Q: The target is a fibronectin type-III domain of the human receptor tyrosine kinase Tie-1.

Target sequence: QPWLEGWHVEGTDRLRVSWSLPLVPGPLVGDGFLLRLWDGTRGQERRENVSSPQARTALLTGLTPGTHYQLDVQLYHCTLLGPASPPAHVLLPPS

Starting minibinder: SDDEELIRRQMKRILEKYERLLEFLDEAAAAAEAGDDDDGGGPYSLEEIAETRRFLHDFFTSLLKQVAAQ

Predicted complex (target, then binder):
């Protein structure tokens, strides 16, 4: 699985996320990454597709301030999903 | 059936990709074991190669299970 390396809140409603993989030639393994956000307060899941197997960062927008999110990342190939990273727990500050 | 043929083709493509990546790692491992100068025997350490083998195993096993469950 990928590993979440870190995250950084930008503004009131954005989250910049970074992750890593072991050494592999990116184009030879998968097609991209799926980031999953779980909003524990509202019981909702959101998915963001990053269609580049070389990507190691993404900017997640439209988030709700003051919300606790659970976040993971997984590599995918075609429609098939690899194992997800261990989850991160992220609290967005209130606006 | 057409569905069974599609599943077999998908499995075959996944296995071929996995095999090519394992061959790449085998070559990288052989290079790493041969070298002992500043440049080493290749660009990757044996630790990096072992970590990548575990990653590929888990990744491709997950893909194959999903295809088999279709």
């Amino acid at each position: 699985q990928p590993w979440l390396e870190g995250w950084h809140v930008e503004g009131t409603d954005r989250l910049r996320v970074s992750w890593s993989l072991p050494l592999v030639p990116g184009p030879l393994v998968g097609d991209g990454f799926l980031l999953r956000l779980w909003d524990g307060t509202r019981g909702q899941e959101r998915r963001e597709n990053v269609s580049s197997p070389q990507a190691r960062t993404a900017l997640l927008t439209g988030l709700t301030p003051g919300t606790h999110y659970q976040l993971d990342v997984q590599l995918y190939h075609c429609t098939l999903l690899g194992p997800a990273s261990p989850p991160a727990h992220v609290l967005l500050p209130p606006s | 059936s057409d569905d069974e043929e599609l599943i077999r083709r998908q499995m075959k493509r996944i296995l071929e990709k996995y095999e090519r990546l394992l061959e790449f790692l085998d070559e990288a491992a052989a290079a790493a074991e041969a070298g002992d100068d500043d440049d080493g025997g290749g660009p990757y350490s044996l630790e990096e190669i072992a970590e990548t083998r575990r990653f590929l195993h888990d990744f491709f096993t997950s893909l194959l299970k999903q295809v088999a469950a279709q």

All structures and outcomes here are computed predictions, not laboratory measurements.

What does the swap F55Y do to the binder?

A: Phe55, in helix 2, lies against the target's Gln1, Leu21, Pro22 and Leu75. The variant ranks far worse than the starting design, which remains the reference for comparison. No reliable complex is predicted. Tyrosine adds only a hydroxyl, so this largely nonpolar patch may lack either room or a hydrogen-bond partner for it.

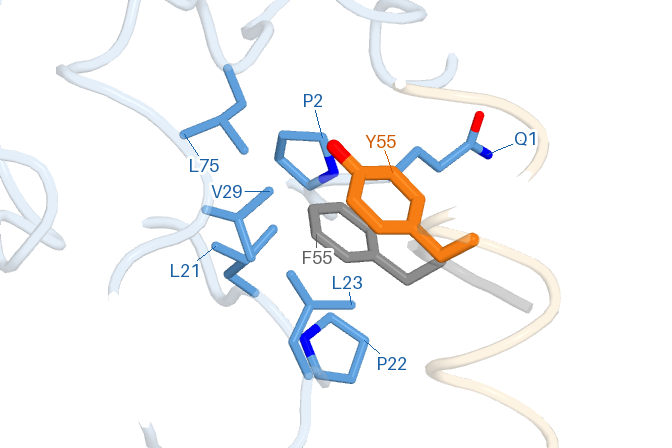
F55Y is shown with the old side chain in gray, the new one in orange and target residues, including Gln1, Leu21, Pro22 and Leu75, in blue. Dashes in these pictures mark polar contacts in a single prediction; the text follows the consensus of the predictions, so the two can differ.

Q: What about D3K/H57F/L63P?

A: The binder's Asp3 in helix 1 and His57 in helix 2 have no lasting target contact, while Leu63, also in helix 2, meets the target's His77 and Leu80. This variant scores far below the reference and cannot be placed with confidence. Proline could disrupt the helix as well as remove leucine's contacts, though its effect is not isolated here.

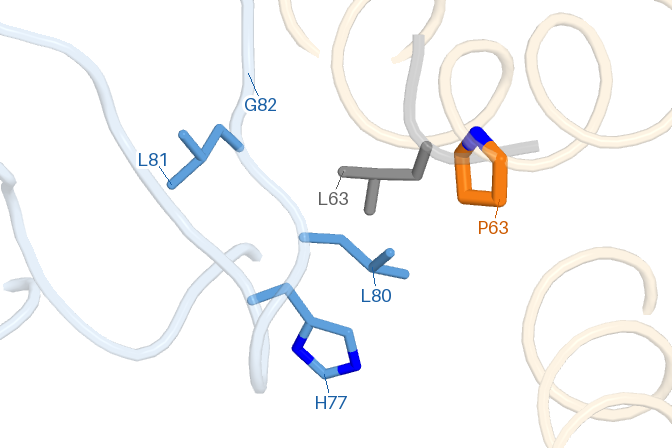
L63P is overlaid on the reference pose, near target His77 and Leu80.

Q: How does F24W/T52Y/F59T fare?

A: Phe24 in helix 1 touches target Pro25. In helix 2, Thr52 rests against target Leu23 and hydrogen-bonds to its backbone, and Phe59 covers target Val29, Leu75 and Gly82. The variant is a far poorer predicted binder, with no dependable binding arrangement. Crowding at positions 24 and 52 and the loss of an aromatic ring at 59 could each contribute.

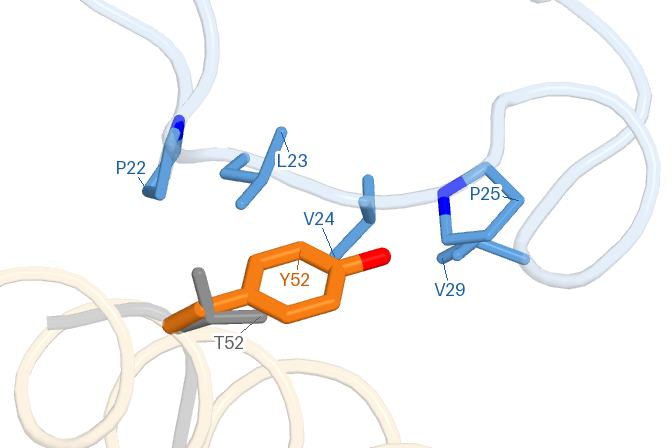
T52Y is overlaid on the reference pose, beside target Pro22, Leu23 and Val24.

Q: And R54Q?

A: Arg54 in helix 2 makes no consistent contact with Tie-1. The variant ranks about the same and is not kept. Glutamine also stays clear of the target, suggesting that this positive charge matters little.

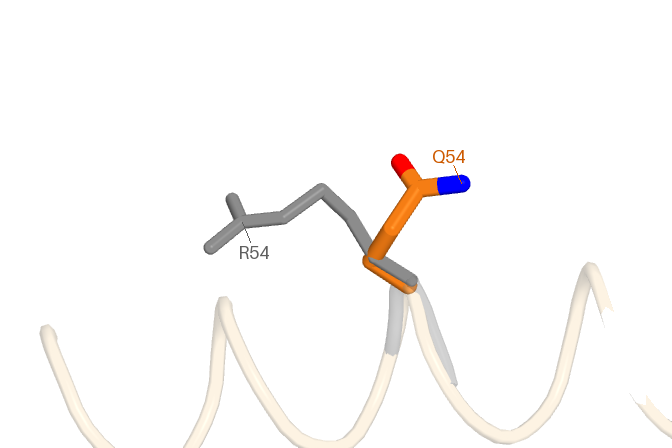
R54Q is shown with no target residue close enough to draw.

Q: What happens with L21Y?

A: The binder's Leu21, in helix 1, touches target Val29. The variant is expected to be a far stronger binder and becomes the reference. Tyr21 keeps that contact, reaches target Gly26 and Pro27, and hydrogen-bonds to the backbone of target Val24. Binder Phe24 also gains contact with Gly26 and Pro27. Meanwhile, binder Lys17 gives up its backbone hydrogen bonds to target Leu28 and Val29 and leans against target His77 instead of Val29.

Tyrosine probably suits this loop because its ring can lie against proline and glycine while its hydroxyl finds exposed backbone.

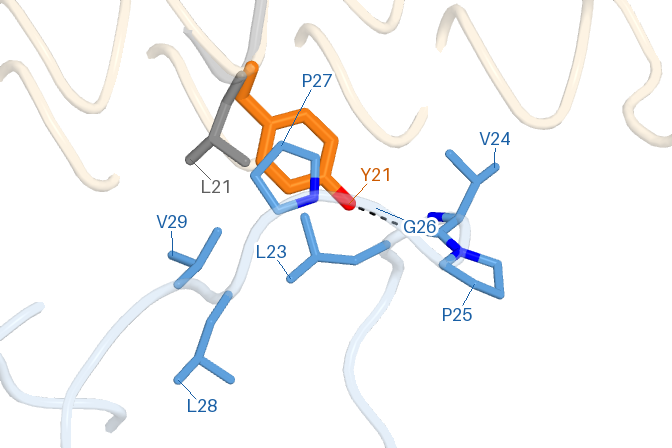
L21Y is shown beside the target loop from Leu23 to Val29.

Q: With Tyr21 in place, what does E51L do?

A: Glu51 in helix 2 rests against target Pro22. The variant scores far below the reference. Leucine only grazes Pro22, a small change that does not explain so large a drop. The position may prefer a polar side chain.

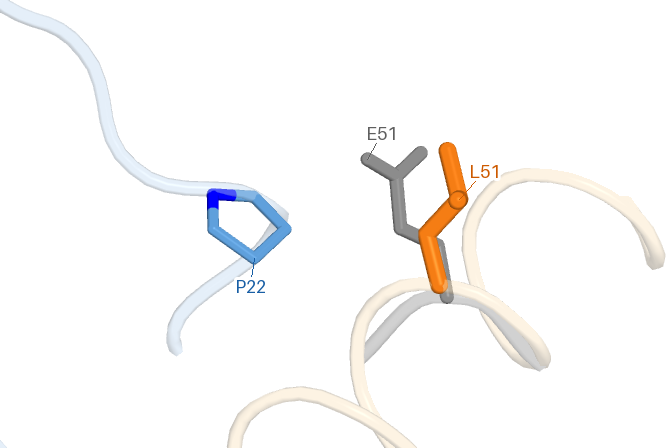
E51L is shown next to target Pro22.

Q: And D58L?

A: Asp58 in helix 2 just brushes target Pro83. This variant ranks worse. Leucine makes the same marginal contact, and binder Ser62 loses its hydrogen bond to the backbone of target Leu81. That loss, along with a greasy side chain finding little to cover, may account for the result.

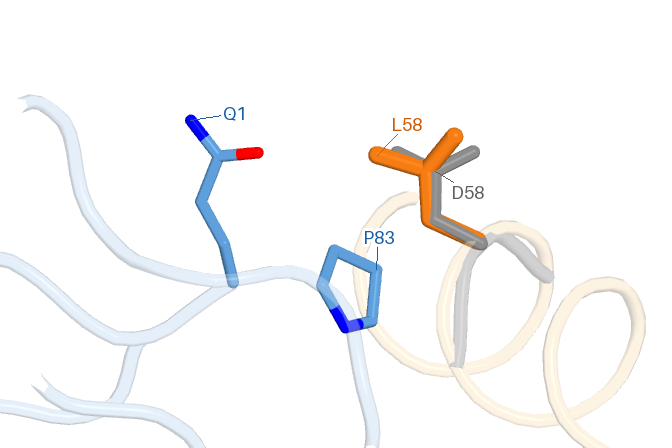
D58L is shown with target Gln1 and Pro83.

Q: What comes of E48D/F55D/L63K?

A: All lie in helix 2. Glu48 skims target Val24, Phe55 contacts target Gln1, Leu21, Pro22, Leu23 and Leu75, and Leu63 meets target His77 and Leu80. The variant is expected to be a much weaker binder, and its placement is uncertain. Burying charges at 55 and 63 is probably costly, but the swaps cannot be judged separately.

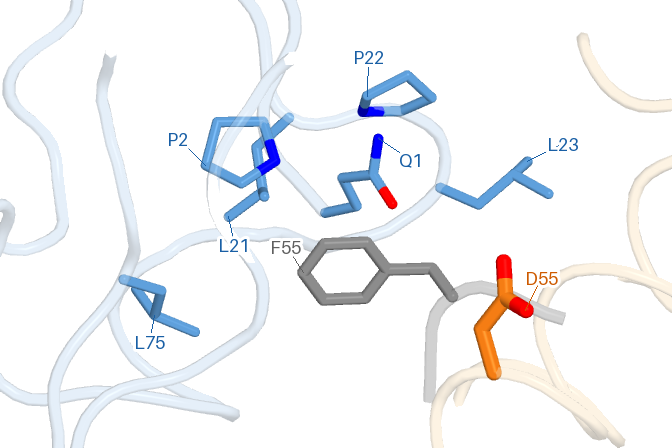
F55D is shown among target residues including Leu21, Pro22 and Leu75.

Q: What does D36E do?

A: Asp36 sits in the loop between the binder's helices, with no regular partner on the target. The variant scores about level with the reference, which stays. Glutamate keeps the charge, and its extra length brings no lasting contact.

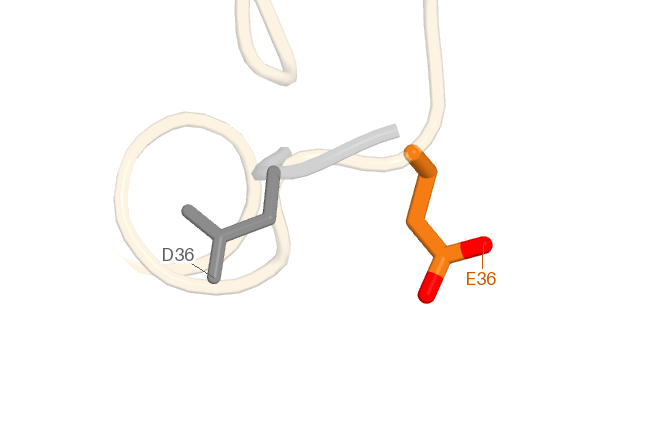
D36E is shown with the earlier binder overlaid on the new pose and no target residue nearby.

Q: How about F24Y/S45T/T52A?

A: Binder Phe24 lies along target Pro25, Gly26 and Pro27, while Ser45 in the binder's loop has no stable contact. Binder Thr52 now touches target Leu23 and Val24 and hydrogen-bonds to the latter's backbone. The variant is a better predicted binder, and all three swaps pass into the reference.

Tyr24 keeps the same neighbors, Thr45 stays off the target, and Ala52 touches Val24 without the hydrogen bond. Binder Tyr21 trades its hydrogen bond to Val24 for bonds to the backbone of target Pro27 and Leu28, and rests against Val24 instead of Gly26. Binder Tyr44 loses contact with Val24. A smaller residue at 52 may let the target loop settle more favorably, although no single swap can take the credit.

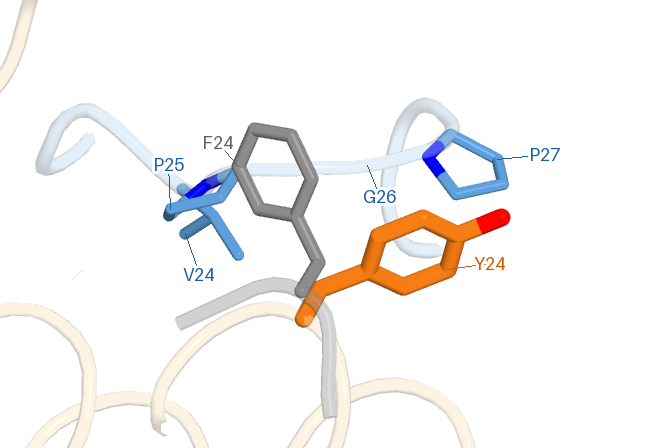
F24Y is shown alongside target Val24, Pro25, Gly26 and Pro27.

Q: What about D37E?

A: Asp37, in the binder's loop, does not engage the target. The ranking is essentially unchanged, and the swap is not kept. Glutamate finds no partner either, which likely explains the tie.

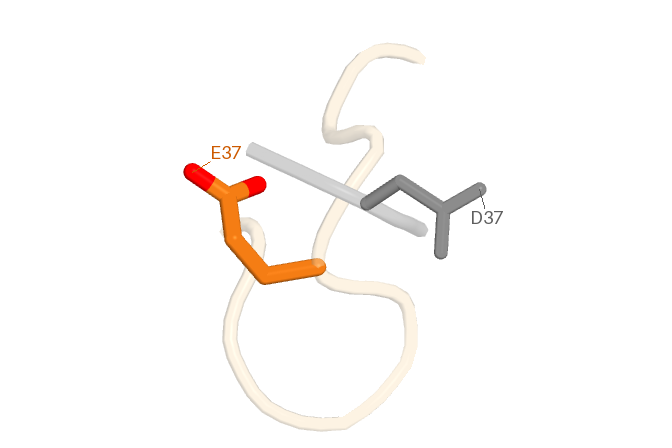
D37E is shown with no target residue within drawing range.

Q: How does A52L/L63W/Q66L fare?

A: Along the binder's helix 2, Ala52 touches target Val24, Leu63 meets target His77 and Leu80, and Gln66 lies against target Leu80 and Leu81, hydrogen-bonding to the latter's backbone. The variant ranks far worse, with no trustworthy model of the complex. Larger residues at 52 and 63 may crowd the interface, and leucine's side chain cannot replace glutamine's hydrogen bond, but their separate effects are unknown.

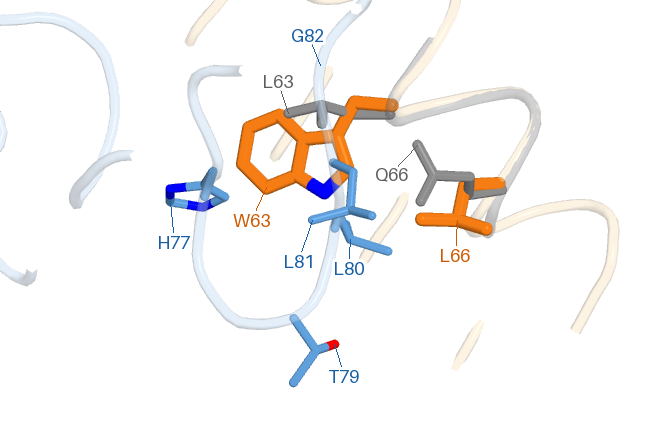
L63W and Q66L are overlaid on the reference pose, near target His77, Leu80 and Leu81.

Q: And D3K/E33R/G41E?

A: Asp3 and Glu33 in helix 1 and Gly41 in the binder's loop all lack persistent target contacts. The variant ranks about even with the reference, which stands. The new residues also stay off the interface, so these charge changes seem tolerated together.

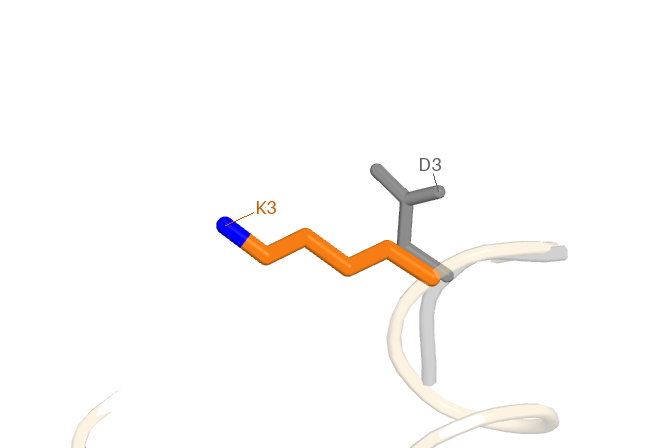
D3K is shown with no target residue nearby.

Q: What happens with Q10M/I49L/T61G?

A: Gln10 in helix 1 grazes target Leu80, while Ile49 and Thr61 in helix 2 have no regular target partner. The variant scores about the same and is not adopted. Leu49 reaches target Pro25, Met10 loses the faint contact, and Gly61 makes none. The effects may be small or may cancel.

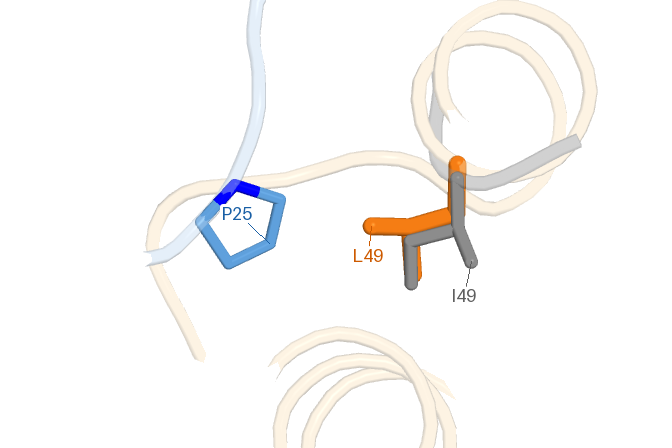
I49L is shown beside target Pro25.

Q: And I49L alone?

A: Binder Ile49 has no lasting contact to give up. This variant also ranks level with the reference, which stays. Leucine again meets target Pro25, so that added contact appears to be worth little.

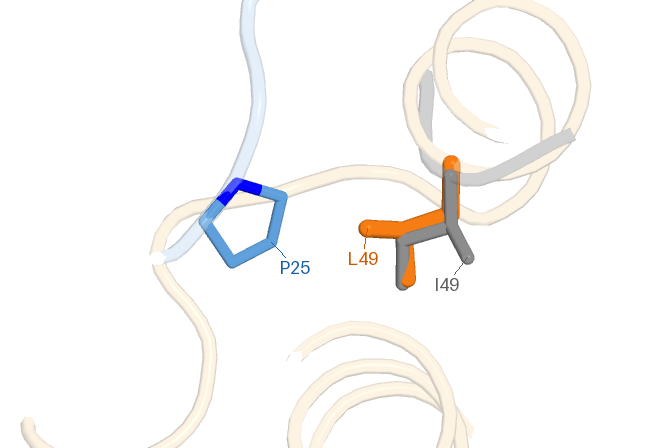
I49L is shown with target Pro25.

Q: What comes of Y44N/F55L/L63R?

A: Tyr44 in the binder's loop rests against target Leu23 and Pro25. Binder Phe55 contacts target Gln1, Leu21, Pro22, Val24, Val29 and Leu75, and binder Leu63 meets target His77 and Leu80. The variant is a far poorer predicted binder and has no reliable placement. Losing two aromatic rings and adding a charge probably spoils the nonpolar fit, though no one swap can be blamed.

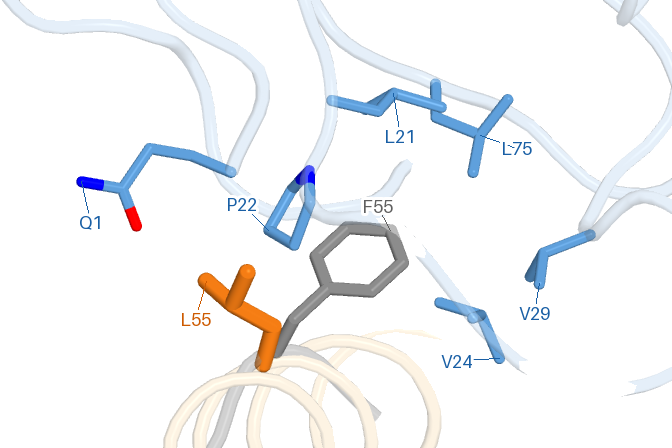
F55L is overlaid on the reference pose, among target residues including Leu21, Val24, Val29 and Leu75.

Q: What does E51Q do?

A: Binder Glu51 still lies against target Pro22. The variant scores about even and is not kept. Glutamine only brushes Pro22, as leucine did in the earlier reference, yet without the penalty. This suggests that polarity matters more here than the charge or the contact.

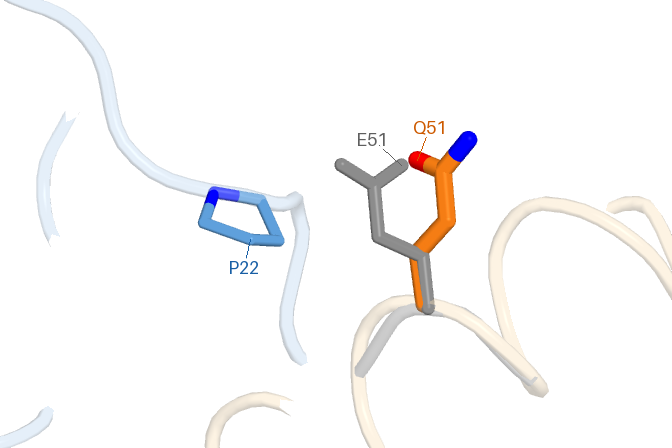
E51Q is shown next to target Pro22.

Q: How about D36E on the current reference?

A: Asp36 in the binder's loop still has no target partner. The variant again ranks about the same, leaving the reference in place. Glutamate stays off the interface too, which fits the result.

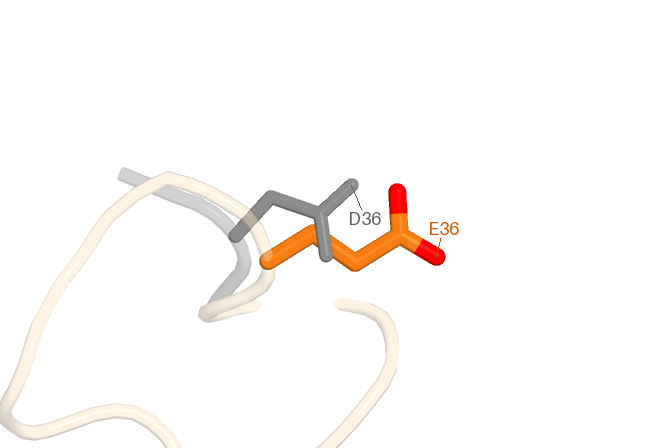
D36E is shown with no target residue close enough to draw.

Q: And K12R/I14L/R54Q?

A: Lys12 in helix 1 and Arg54 in helix 2 make no consistent target contact, while Ile14 in helix 1 skims target Leu80. The variant scores level with the reference and is not adopted. Leu14 grazes target His77 and Leu80, Arg12 and Gln54 stay clear, and binder Glu51 loses its contact with target Pro22. These changes are probably too peripheral to matter.

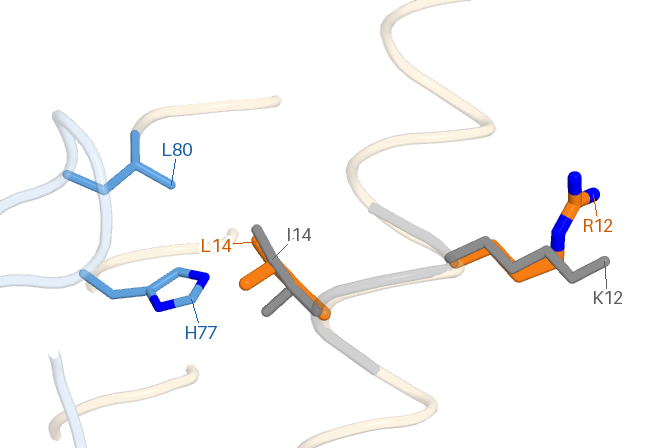
I14L and K12R are shown with target His77 and Leu80.

Q: Which design is best overall?

A: The one carrying L21Y/F24Y/S45T/T52A. It is expected to be a far stronger binder than the starting design, and its interface is predicted with confidence.

Final sequence: SDDEELIRRQMKRILEKYERYLEYLDEAAAAAEAGDDDDGGGPYTLEEIAEARRFLHDFFTSLLKQVAAQ

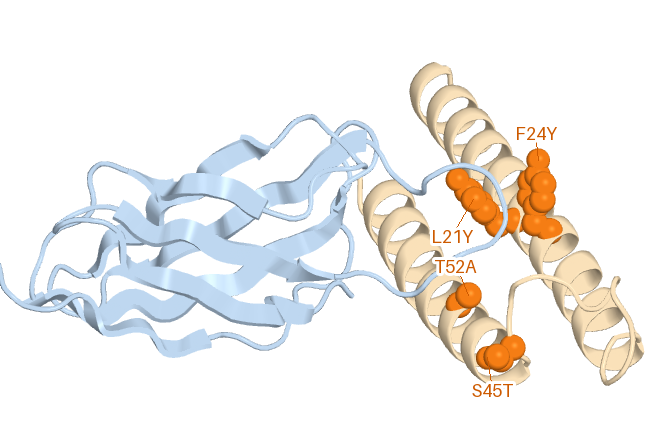
The whole final complex is shown with the target in pale blue, the binder in pale orange and side chains that differ from the start as orange spheres.

Q: What does this target want from a binder?

A: The predictions favor aromatic rings against the target loop from Val24 to Val29. The clearest gain is tyrosine at binder position 21, which offers both a ring and hydrogen bonds to the loop's backbone. Tyr24 and a small Ala52 are favored as part of a combined change.

On helix 2, the best design keeps a nonpolar face of Phe55, Leu56, Phe59, Leu63 and Val67, with Ser62 and Gln66 hydrogen-bonding to the backbone of target Leu81. Position 55 appears to need phenylalanine, since even tyrosine ranks far worse. At the edge, positions 51 and 58 do better with polar residues than with leucine.

The predictions disfavor combinations that put charge, proline or extra bulk into the nonpolar face, or strip its rings. Swaps confined to positions away from the target make little predicted difference.